Designing an antibody against a DivIVA domain-containing protein

The target is a DivIVA domain-containing protein from Microbacterium: MRSGDIRLKQFGEGPTGLFRFFSERFQADEVDEFLEQCARSLEAGERGFANAPLRGDDIVVKQFRYTRVGRGYDPDEVDDYLDEIVVALREYEMPTEAAEA

The starting antibody Fv, numbered sequentially along each chain (H: marks heavy-chain residues and L: light-chain residues, while unprefixed residues are the target's): VH: QVQLQESGPGLVKPSETLSLTCTVSGYSISSGHSLGWIRQPPGKGLEWIGSIYNTRRTYYNPSLKTRVTISVDTSKNQFSLKLSSVTAADTAVYYCARLYVRSNDGVIYDDGAMDIWGQGTMVTVSS VL: QSALTQPPSASGSPGQSVTISCTGTSSGNVYIFYVSWYQQHPGKAPKLMIYEDSKRASGVPDRFSGSKSGNTASLTVSGLQAEDEADYYCSSKLSIKTSVFGGGTKLTVL

A model of the two together, with the target as the first chain:
């Protein structure tokens, strides 16, 4: 996956109106902001820059606030997508581990 | 002082459901705590079963996912583990453990570290 | 088989240093992230020793240290003492959805 793919990603927002009351979702604004940091981190890896805002460690530990009222994303979709990002980013973080043996 | 105590039947018959409770004392879990369930077969290593994050979201070991349910009852300050269709391979000491959760500038992080453990309870699966 | 590989045993004499490794398995392209280490004496629950690769848990002596380089984490016990004889487990999240323990290392103090 590439950094540009992250910026194009769209999640299901789930039920609208009163049906939001029955599902807890991640706050969309918090997810969007974090995904932009993920995209910039992956872009830094793609370009060989040392200024990645996030490491894979930072992604796997991130916890999002829930919402029942405002815009929200399905937590399973967000988790699955972040797991794809983490793998892609971690590969750039492993420059020559085989040489260290 | 935060303490965790596992409880449940010590003997479960094959094909039945193993059901355990982790009782939390020293704080209220309704404030958004996270807990893991871990087991250890006799003479063997630790195996992560699953975790419940912020009393809401659960994650399960893929090898157990089809048989395991973790839930919470905030009114009783308890977490629960159910493992269906047990066999002799499910004989183990079962632990609950608190996930260490850190906060930085209102952002919450969970690295999966388990800082407080219950004493463990032995569950034997036998006819 | 655990996705995290530890040596099954390690040993040292009192006063020596011993290092226990924890590596994501290459066959599955398993990447490790923040690693924690647990000490377990026979018949007891595990005790958290190290979290976030290198931070000591409260009350843990400074002769216990952790590090990570690439896809391998290490626990070093310096100034070995008799009470350090125990099983040691590493743990890491492999993804947002999955955590795992290593297979464990029995540390013997000679």
């Amino acid at each position: 996956m590439r950094s540009g793919d992250i910026r194009l990603k769209q999640f299901g927002e789930g039920p609208t109106g009163l049906f939001r009351f029955f599902s807890e979702r991640f706050q969309a604004d918090e997810v969007d902001e974090f995904l932009e940091q993920c995209a910039r981190s992956l872009e830094a890896g793609e370009r060989g820059f040392a200024n990645a805002p996030l490491r894979g460690d930072d992604i796997v530990v991130k916890q999002f606030r829930y919402t029942r009222v405002g815009r929200g994303y399905d937590p399973d979709e967000v988790d699955d997508y972040l797991d794809e990002i983490v793998v892609a980013l971690r590969e750039y973080e492993m420059p020559t581990e085989a040489a260290e043996a | 002082q935060v303490q965790l105590q596992e409880s449940g039947p010590g003997l479960v018959k094959p094909s039945e459901t193993l059901s355990l409770t982790c009782t939390v004392s020293g704080y209220s879990i309704s404030s958004g705590h996270s807990l893991g369930w871990i087991r250890q077969p006799p003479g063997k290593g630790l195996e992560w079963i699953g975790s419940i994050y912020n009393t809401r979201r659960t994650y399960y070991n893929p090898s157990l996912k089809t048989r395991v349910t973790i839930s919470v009852d905030t009114s009783k300050n308890q977490f629960s583990l159910k493992l269906s269709s047990v066999t002799a391979a499910d004989t183990a000491v079962y632990y609950c453990a608190r996930l260490y959760v850190r906060s930085n500038d209102g952002v919450i992080y969970d690295d999966g570290a388990m800082d407080i453990w219950g004493q463990g309870t032995m569950v034997t699966v036998s006819s | 088989q655990s996705a995290l590989t530890q040596p099954p045993s390690a040993s040292g004499s009192p006063g020596q240093s011993v290092t226990i490794s924890c590596t994501g398995t290459s066959s599955g392209n398993v990447y490790i992230f923040y690693v924690s280490w647990y000490q377990q004496h026979p018949g007891k629950a595990p005790k958290l020793m190290i979290y976030e690769d290198s931070k000591r848990a409260s009350g843990v002596p400074d002769r216990f240290s952790g590090s990570k380089s690439g896809n391998t984490a290490s626990l070093t016990v310096s100034g070995l003492q008799a009470e350090d004889e125990a099983d040691y487990y590493c743990s890491s999240k492999l993804s947002i959805k999955t955590s795992v323990f290593g297979g464990g290392t029995k540390l013997t103090v000679l």

Every structure and binding outcome here is a computational prediction, and none comes from an assay.

Problem. Before H:R56L, H:R57Q and L:K93L go on an order sheet together, tell me: are they predicted to hurt binding?

Solution. Yes, predicted binding suffers badly, and the starting design stays. In CDR-H2, H:Arg56 forms a salt bridge with Glu24 and rests against Tyr66, while H:Arg57 pairs with Asp76 and Asp79 and touches Phe26 and Pro75. In CDR-L3, L:Lys93 hydrogen-bonds to the Val60 backbone. The variant has no reliable bound structure. Stripping positive charge from a binder facing acidic residues is a plausible cause, though no single replacement can be blamed.

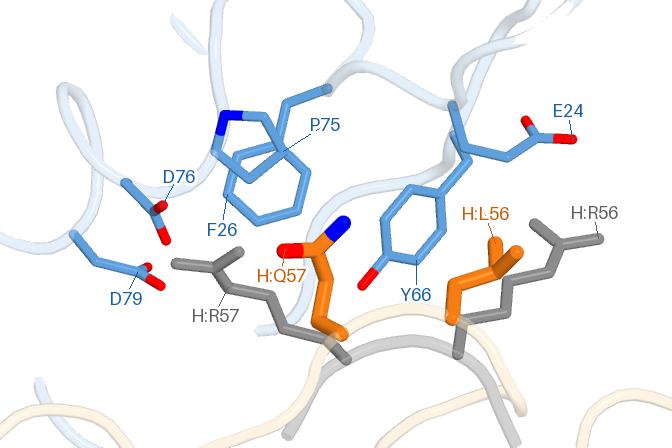
H:R56L and H:R57Q near Glu24, Tyr66, Asp76 and Asp79, with old side chains gray, new ones orange and target residues blue. These views use one predicted model apiece and draw its polar contacts as dashes; a bond that most other predictions lack is treated as absent in the text.

Problem. Is a variant with H:Y53F, L:F33Y and L:I96T predicted to bind better, worse or the same as the starting design?

Solution. Better, and all three replacements are carried forward. H:Phe53 in CDR-H2 lies against Gln63 just as the tyrosine does. L:Tyr33 in CDR-L1 keeps the ring's contacts with Gly56, Asp57, Val60 and Val86, and now hydrogen-bonds to Arg90. L:Thr96 in CDR-L3 gives up isoleucine's packing against Val60 and Leu82 but adds hydrogen bonds to Asp83 and the Asp79 backbone. Nearby, L:Lys97 gains a salt bridge with Asp76, while H:Arg57 loses Phe26 and H:Tyr59 stops packing against Asp79. The new hydroxyls seem suited to these polar helix surfaces, but the credit belongs to the set.

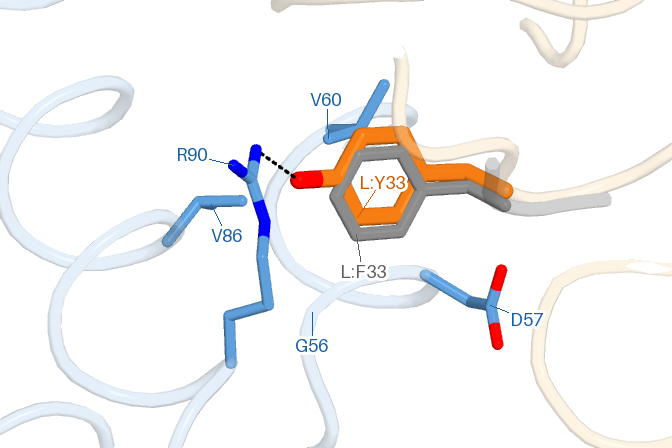
L:F33Y with Gly56, Asp57, Val60, Val86 and Arg90.

Problem. Would H:F53L, H:Y109F and L:T96K together tighten or loosen the modelled grip on the target?

Solution. Loosen it, so none is kept. H:Leu53 only grazes Gln63, where the ring sits snugly. H:Phe109 in CDR-H3 preserves the contact with Val61. L:Lys96 gains a salt bridge with Asp79 and reaches the Lys62 backbone, but loses threonine's hydrogen bonds to the Asp83 side chain and Asp79 backbone. H:Val107 also slips off Lys62. The lost ring or hydroxyl may matter more than the added charge pair.

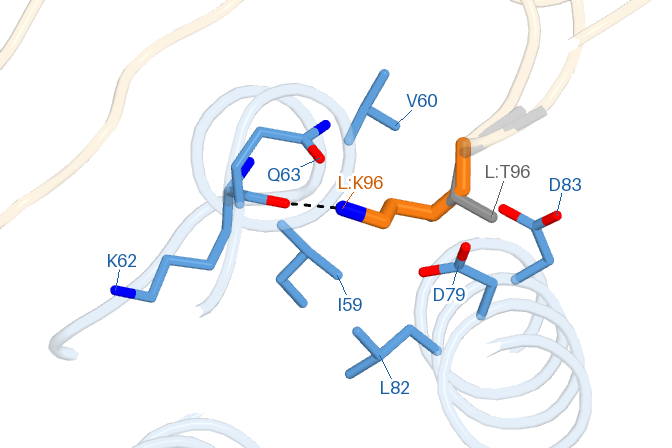
L:T96K with Val60, Lys62, Asp79, Leu82 and Asp83.

Problem. How would you rate H:I108S as a change to predicted binding?

Solution. Neutral, most likely, and it is not adopted. H:Ile108 in CDR-H3 meets Gln63 through both side-chain packing and a backbone-to-backbone hydrogen bond. Serine loses the packing and keeps the bond, which suggests that the main chain does the important work here.

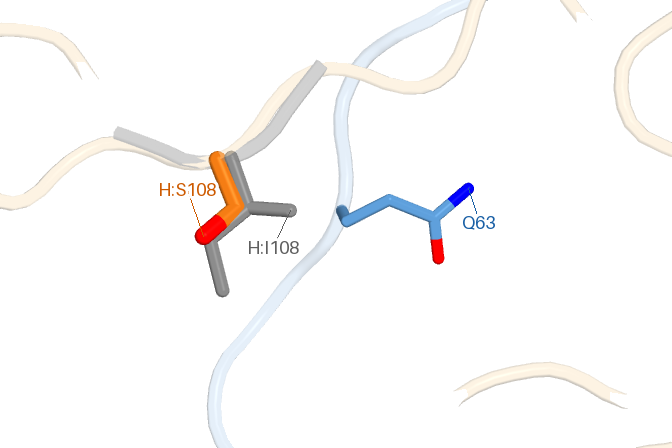
H:I108S beside Gln63.

Problem. Assume H:Y109F is introduced alone. Is binding predicted to drop?

Solution. No, it is predicted to stay level, and the tyrosine remains. Either ring rests against Val61, a nonpolar side chain with no use for a hydroxyl. This also suggests that the loss in the third step comes from H:F53L, L:T96K or their combination.

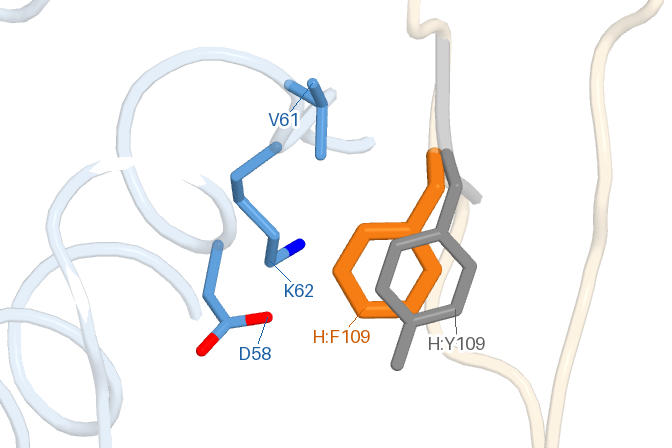
H:Y109F near Asp58, Val61 and Lys62.

Problem. Could you tell me whether L:Y34S is likely to hurt the interaction?

Solution. No, it is predicted to help, and it joins the best design so far. L:Tyr34 in CDR-L1 presses against Asp57 and Val61, and its backbone hydrogen-bonds to Asp57. Serine makes only glancing contact with either. The contacts do not explain the gain, although a smaller side chain might relieve crowding.

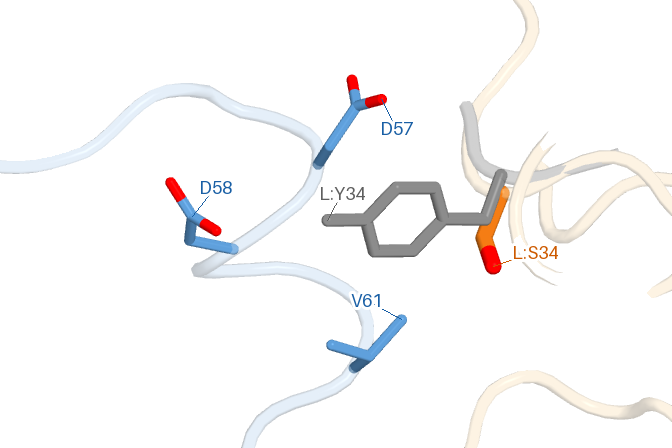
L:Y34S near Asp57, Asp58 and Val61.

Problem. Before L:S95T is ordered, tell me: does it harm predicted binding?

Solution. No, predicted binding improves, and the replacement is kept. Serine and threonine at this CDR-L3 position both just brush Val60 and Asp83, so no new contact accounts for the result. Threonine's branched side chain may steady the loop, but that is conjecture.

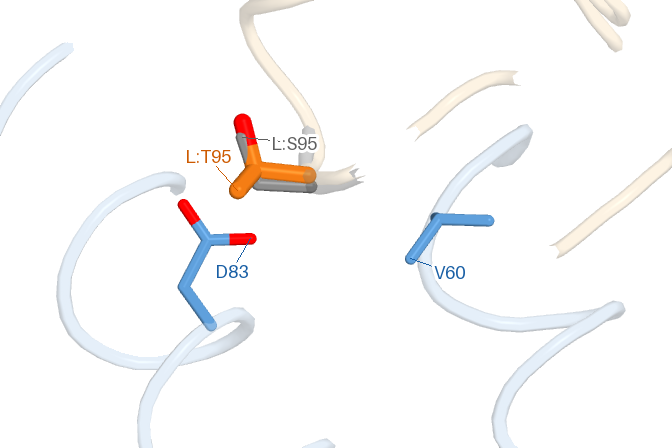
L:S95T near Val60 and Asp83.

Problem. Is the H:D111F variant expected to bind better, worse or the same as the best design so far?

Solution. About the same, so the aspartate stays. H:Asp111 in CDR-H3 hardly reaches Val61, whereas phenylalanine settles against it. L:Thr95 also comes into contact with Asp83, but the H:Gly106 backbone loses its hydrogen bond to Arg65. The gains and the loss may cancel.

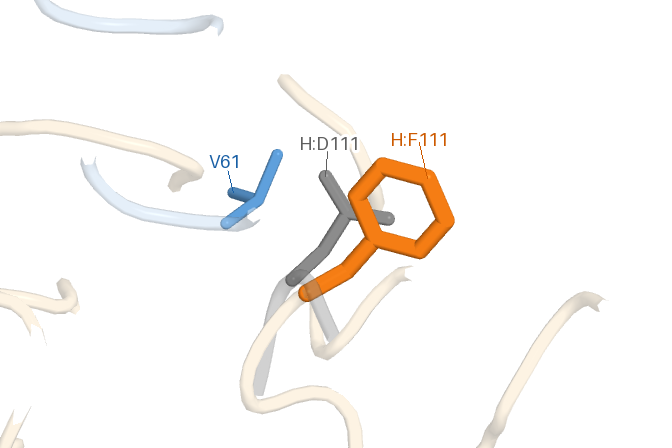
H:D111F beside Val61.

Problem. Would L:D53N tighten or loosen the predicted grip?

Solution. Neither, likely, and it is set aside. L:Asp53 in CDR-L2 puts a negative charge close to Asp57. Asparagine removes that charge and makes little contact, while L:Thr95 again meets Asp83. The repulsion apparently costs little, perhaps because the framework residue L:Lys68 already pairs with Asp57.

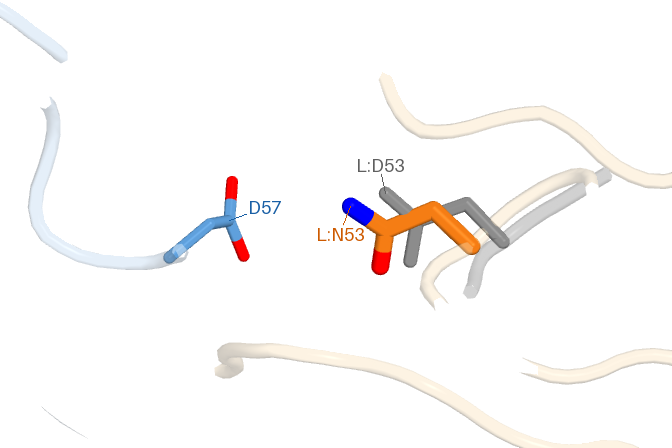
L:D53N beside Asp57.

Problem. Rate H:Y59R for its expected effect on binding.

Solution. Most likely neutral, and it is not carried forward. In the best design so far, H:Tyr59 of CDR-H2 hydrogen-bonds to Gln63. Arginine gives up that bond and only skims Gln63 and Asp79, forming no salt bridge. The tyrosine's bond therefore seems dispensable.

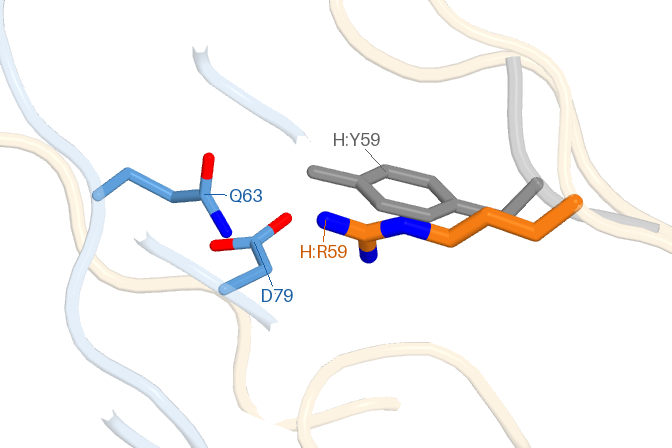
H:Y59R near Gln63 and Asp79.

Problem. Suppose H:Y109R, L:Y31F and L:T96Y are made together. Is binding predicted to fall?

Solution. Yes, it is predicted to fall sharply, and all three are dropped. Beforehand, H:Tyr109 covers Val61, L:Tyr31 in CDR-L1 leans on Arg90 and Met94, and L:Thr96 sits against Val60, Asp79 and Asp83. Afterwards, no trustworthy complex emerges. A charge beside Val61 or a large ring in threonine's place could be disruptive, but this step cannot separate the causes.

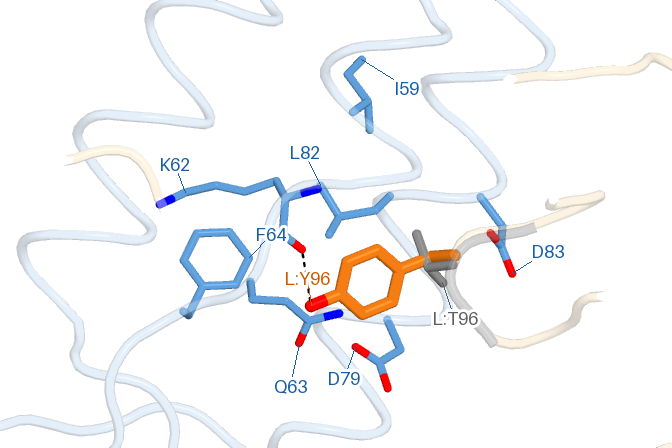
L:T96Y with Ile59, Lys62, Gln63, Asp79, Leu82 and Asp83.

Problem. Could you let me know whether H:V107S is likely to weaken the interaction?

Solution. No, the predicted interaction stays about the same, and the valine is retained. H:Val107 in CDR-H3 lies along Lys62, which serine scarcely touches. As at neighbouring H:108, side-chain packing on this stretch of the loop appears to add little.

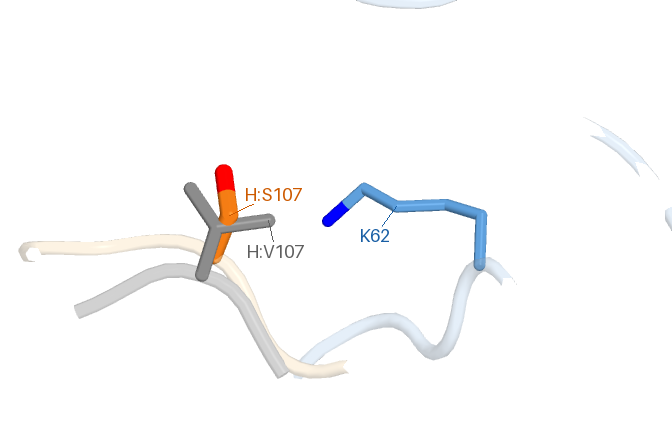
H:V107S beside Lys62.

Problem. Before H:Y59R, H:I108T and L:D53N are ordered as a set, tell me: do they hurt predicted binding?

Solution. No, the prediction is essentially neutral, and the best design so far stands. This time H:Arg59 trades the Gln63 hydrogen bond for salt bridges with Asp76 and Asp79, and L:Asn53 hydrogen-bonds to Asp57. H:Thr108 keeps both the packing and the backbone bond with Gln63. Elsewhere, H:Arg57 touches Tyr66 and L:Lys97 stops resting on Asp79. The new salt bridges may add little because H:Arg57 already engages those aspartates.

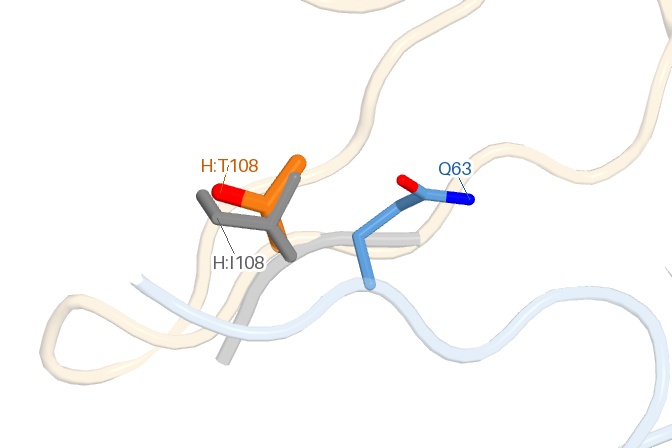
H:I108T beside Gln63.

Problem. With H:I108E, L:Y33W and L:T96L, is predicted binding better, worse or the same?

Solution. Far worse, and nothing is kept. The variant cannot be placed on the target with confidence, so only the old contacts are known: H:Ile108 with Gln63, L:Tyr33 between Val60, Val86 and Arg90, and L:Thr96 with Asp79 and Asp83. The replacements at L:33 and L:96 remove hydrogen-bonding hydroxyls and add bulk, while glutamate brings negative charge toward an acidic target. Any of these could contribute.

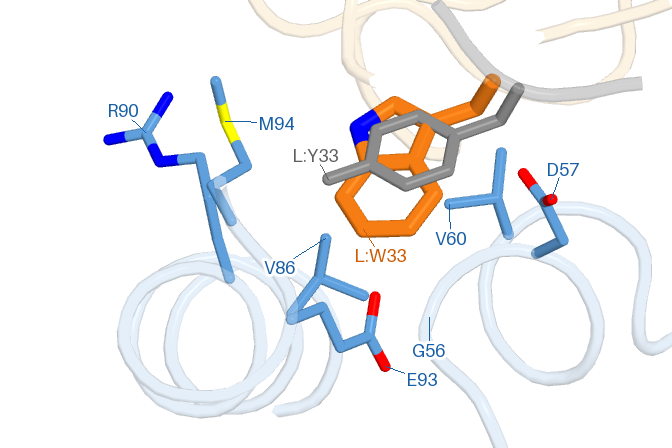
L:Y33W with Gly56, Asp57, Val60, Val86 and Arg90.

Problem. Would H:D110F, L:N29R and L:K97Y together tighten or loosen the computed grip?

Solution. Loosen it greatly, so the set is discarded. H:Asp110 in CDR-H3 touches Gln63 and bonds backbone to backbone with Val61. L:Asn29 in CDR-L1 lies at the fringe of Arg90, and L:Lys97 forms salt bridges with Asp76 and Asp80. The variant yields no dependable binding geometry. Tyrosine cannot replace those salt bridges, arginine may repel Arg90, and phenylalanine may disturb the backbone pairing, but their shares are unknown.

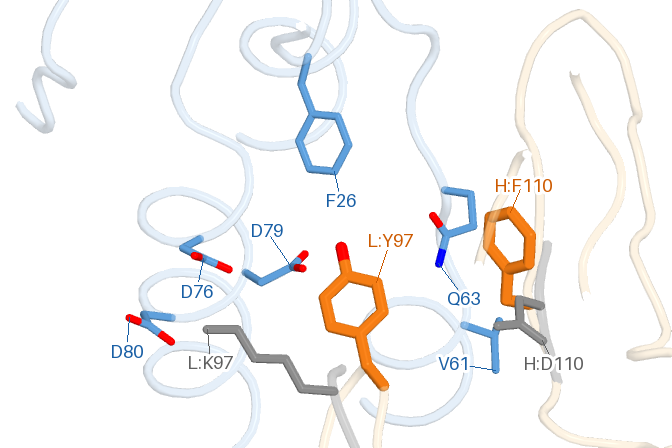
L:K97Y and H:D110F, laid onto the earlier design's pose, with Val61, Gln63, Asp76, Asp79 and Asp80.

Problem. How would you rate H:G106D, L:Y33R and L:T96Y together for predicted binding?

Solution. Very harmful, most likely, and none is adopted. The bound arrangement is too uncertain to show new contacts. H:Gly106 in CDR-H3 reaches Arg65 through its backbone, in a shape that aspartate might not tolerate. Arginine at L:33 would replace a well-seated ring with a positive charge beside Arg90, and tyrosine at L:96 may again crowd Asp79 and Asp83. None of these effects is isolated.

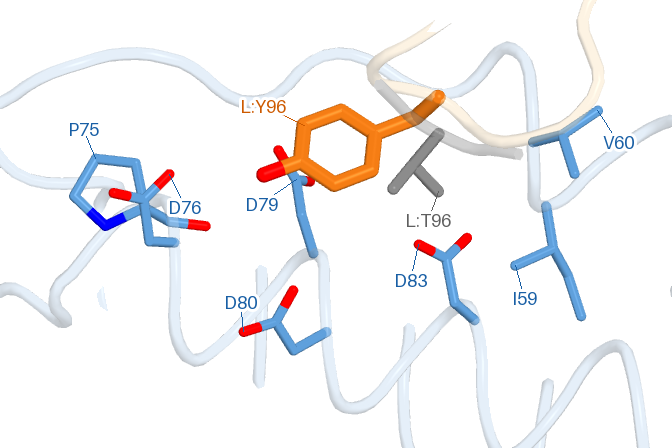
L:T96Y, laid onto the earlier design's pose, with Val60, Asp76, Asp79, Asp80 and Asp83.

The best design overall carries H:Y53F, L:F33Y, L:Y34S, L:S95T and L:I96T. It is predicted to bind far better than the start, with a confidently modelled interface in which the L:Ser34 backbone hydrogen-bonds to Asp57.

Its sequence is: VH: QVQLQESGPGLVKPSETLSLTCTVSGYSISSGHSLGWIRQPPGKGLEWIGSIFNTRRTYYNPSLKTRVTISVDTSKNQFSLKLSSVTAADTAVYYCARLYVRSNDGVIYDDGAMDIWGQGTMVTVSS VL: QSALTQPPSASGSPGQSVTISCTGTSSGNVYIYSVSWYQQHPGKAPKLMIYEDSKRASGVPDRFSGSKSGNTASLTVSGLQAEDEADYYCSSKLTTKTSVFGGGTKLTVL

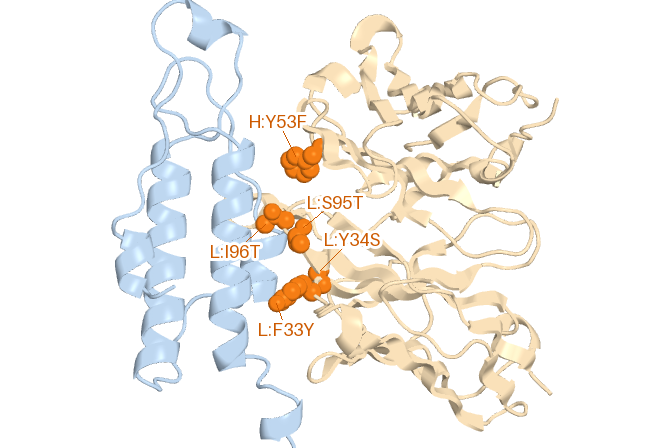
The whole final complex, with the target pale blue, the binder pale orange and the side chains that differ from the start shown as orange spheres.

So what does this target want from a binder? The predictions favor positive side chains at H:56, H:57 and L:97, facing Glu24, Asp76, Asp79 and Asp80, along with L:Lys93 at the Val60 backbone. They favor tyrosine at L:33, covering Val60 and Val86 while bonding to Arg90, threonine at L:96 against Asp79 and Asp83, and rings at H:53 and H:109 against Gln63 and Val61. Most of these preferences rest on combined replacements. Serine at L:34 and threonine at L:95 each improve the prediction alone, for reasons the contacts leave open.

In CDR-H3, the predictions favor preserving the backbone bonds from H:108 and H:110 to Gln63 and Val61, while tolerating serine at H:107 or H:108. Extra contacts at H:59, H:111 and L:53 bring no clear predicted gain. The changes to avoid are those found in the poorly predicted combinations, chiefly removing the binder's paired positive charges, putting tryptophan or arginine at L:33, and replacing L:Thr96 with a larger side chain.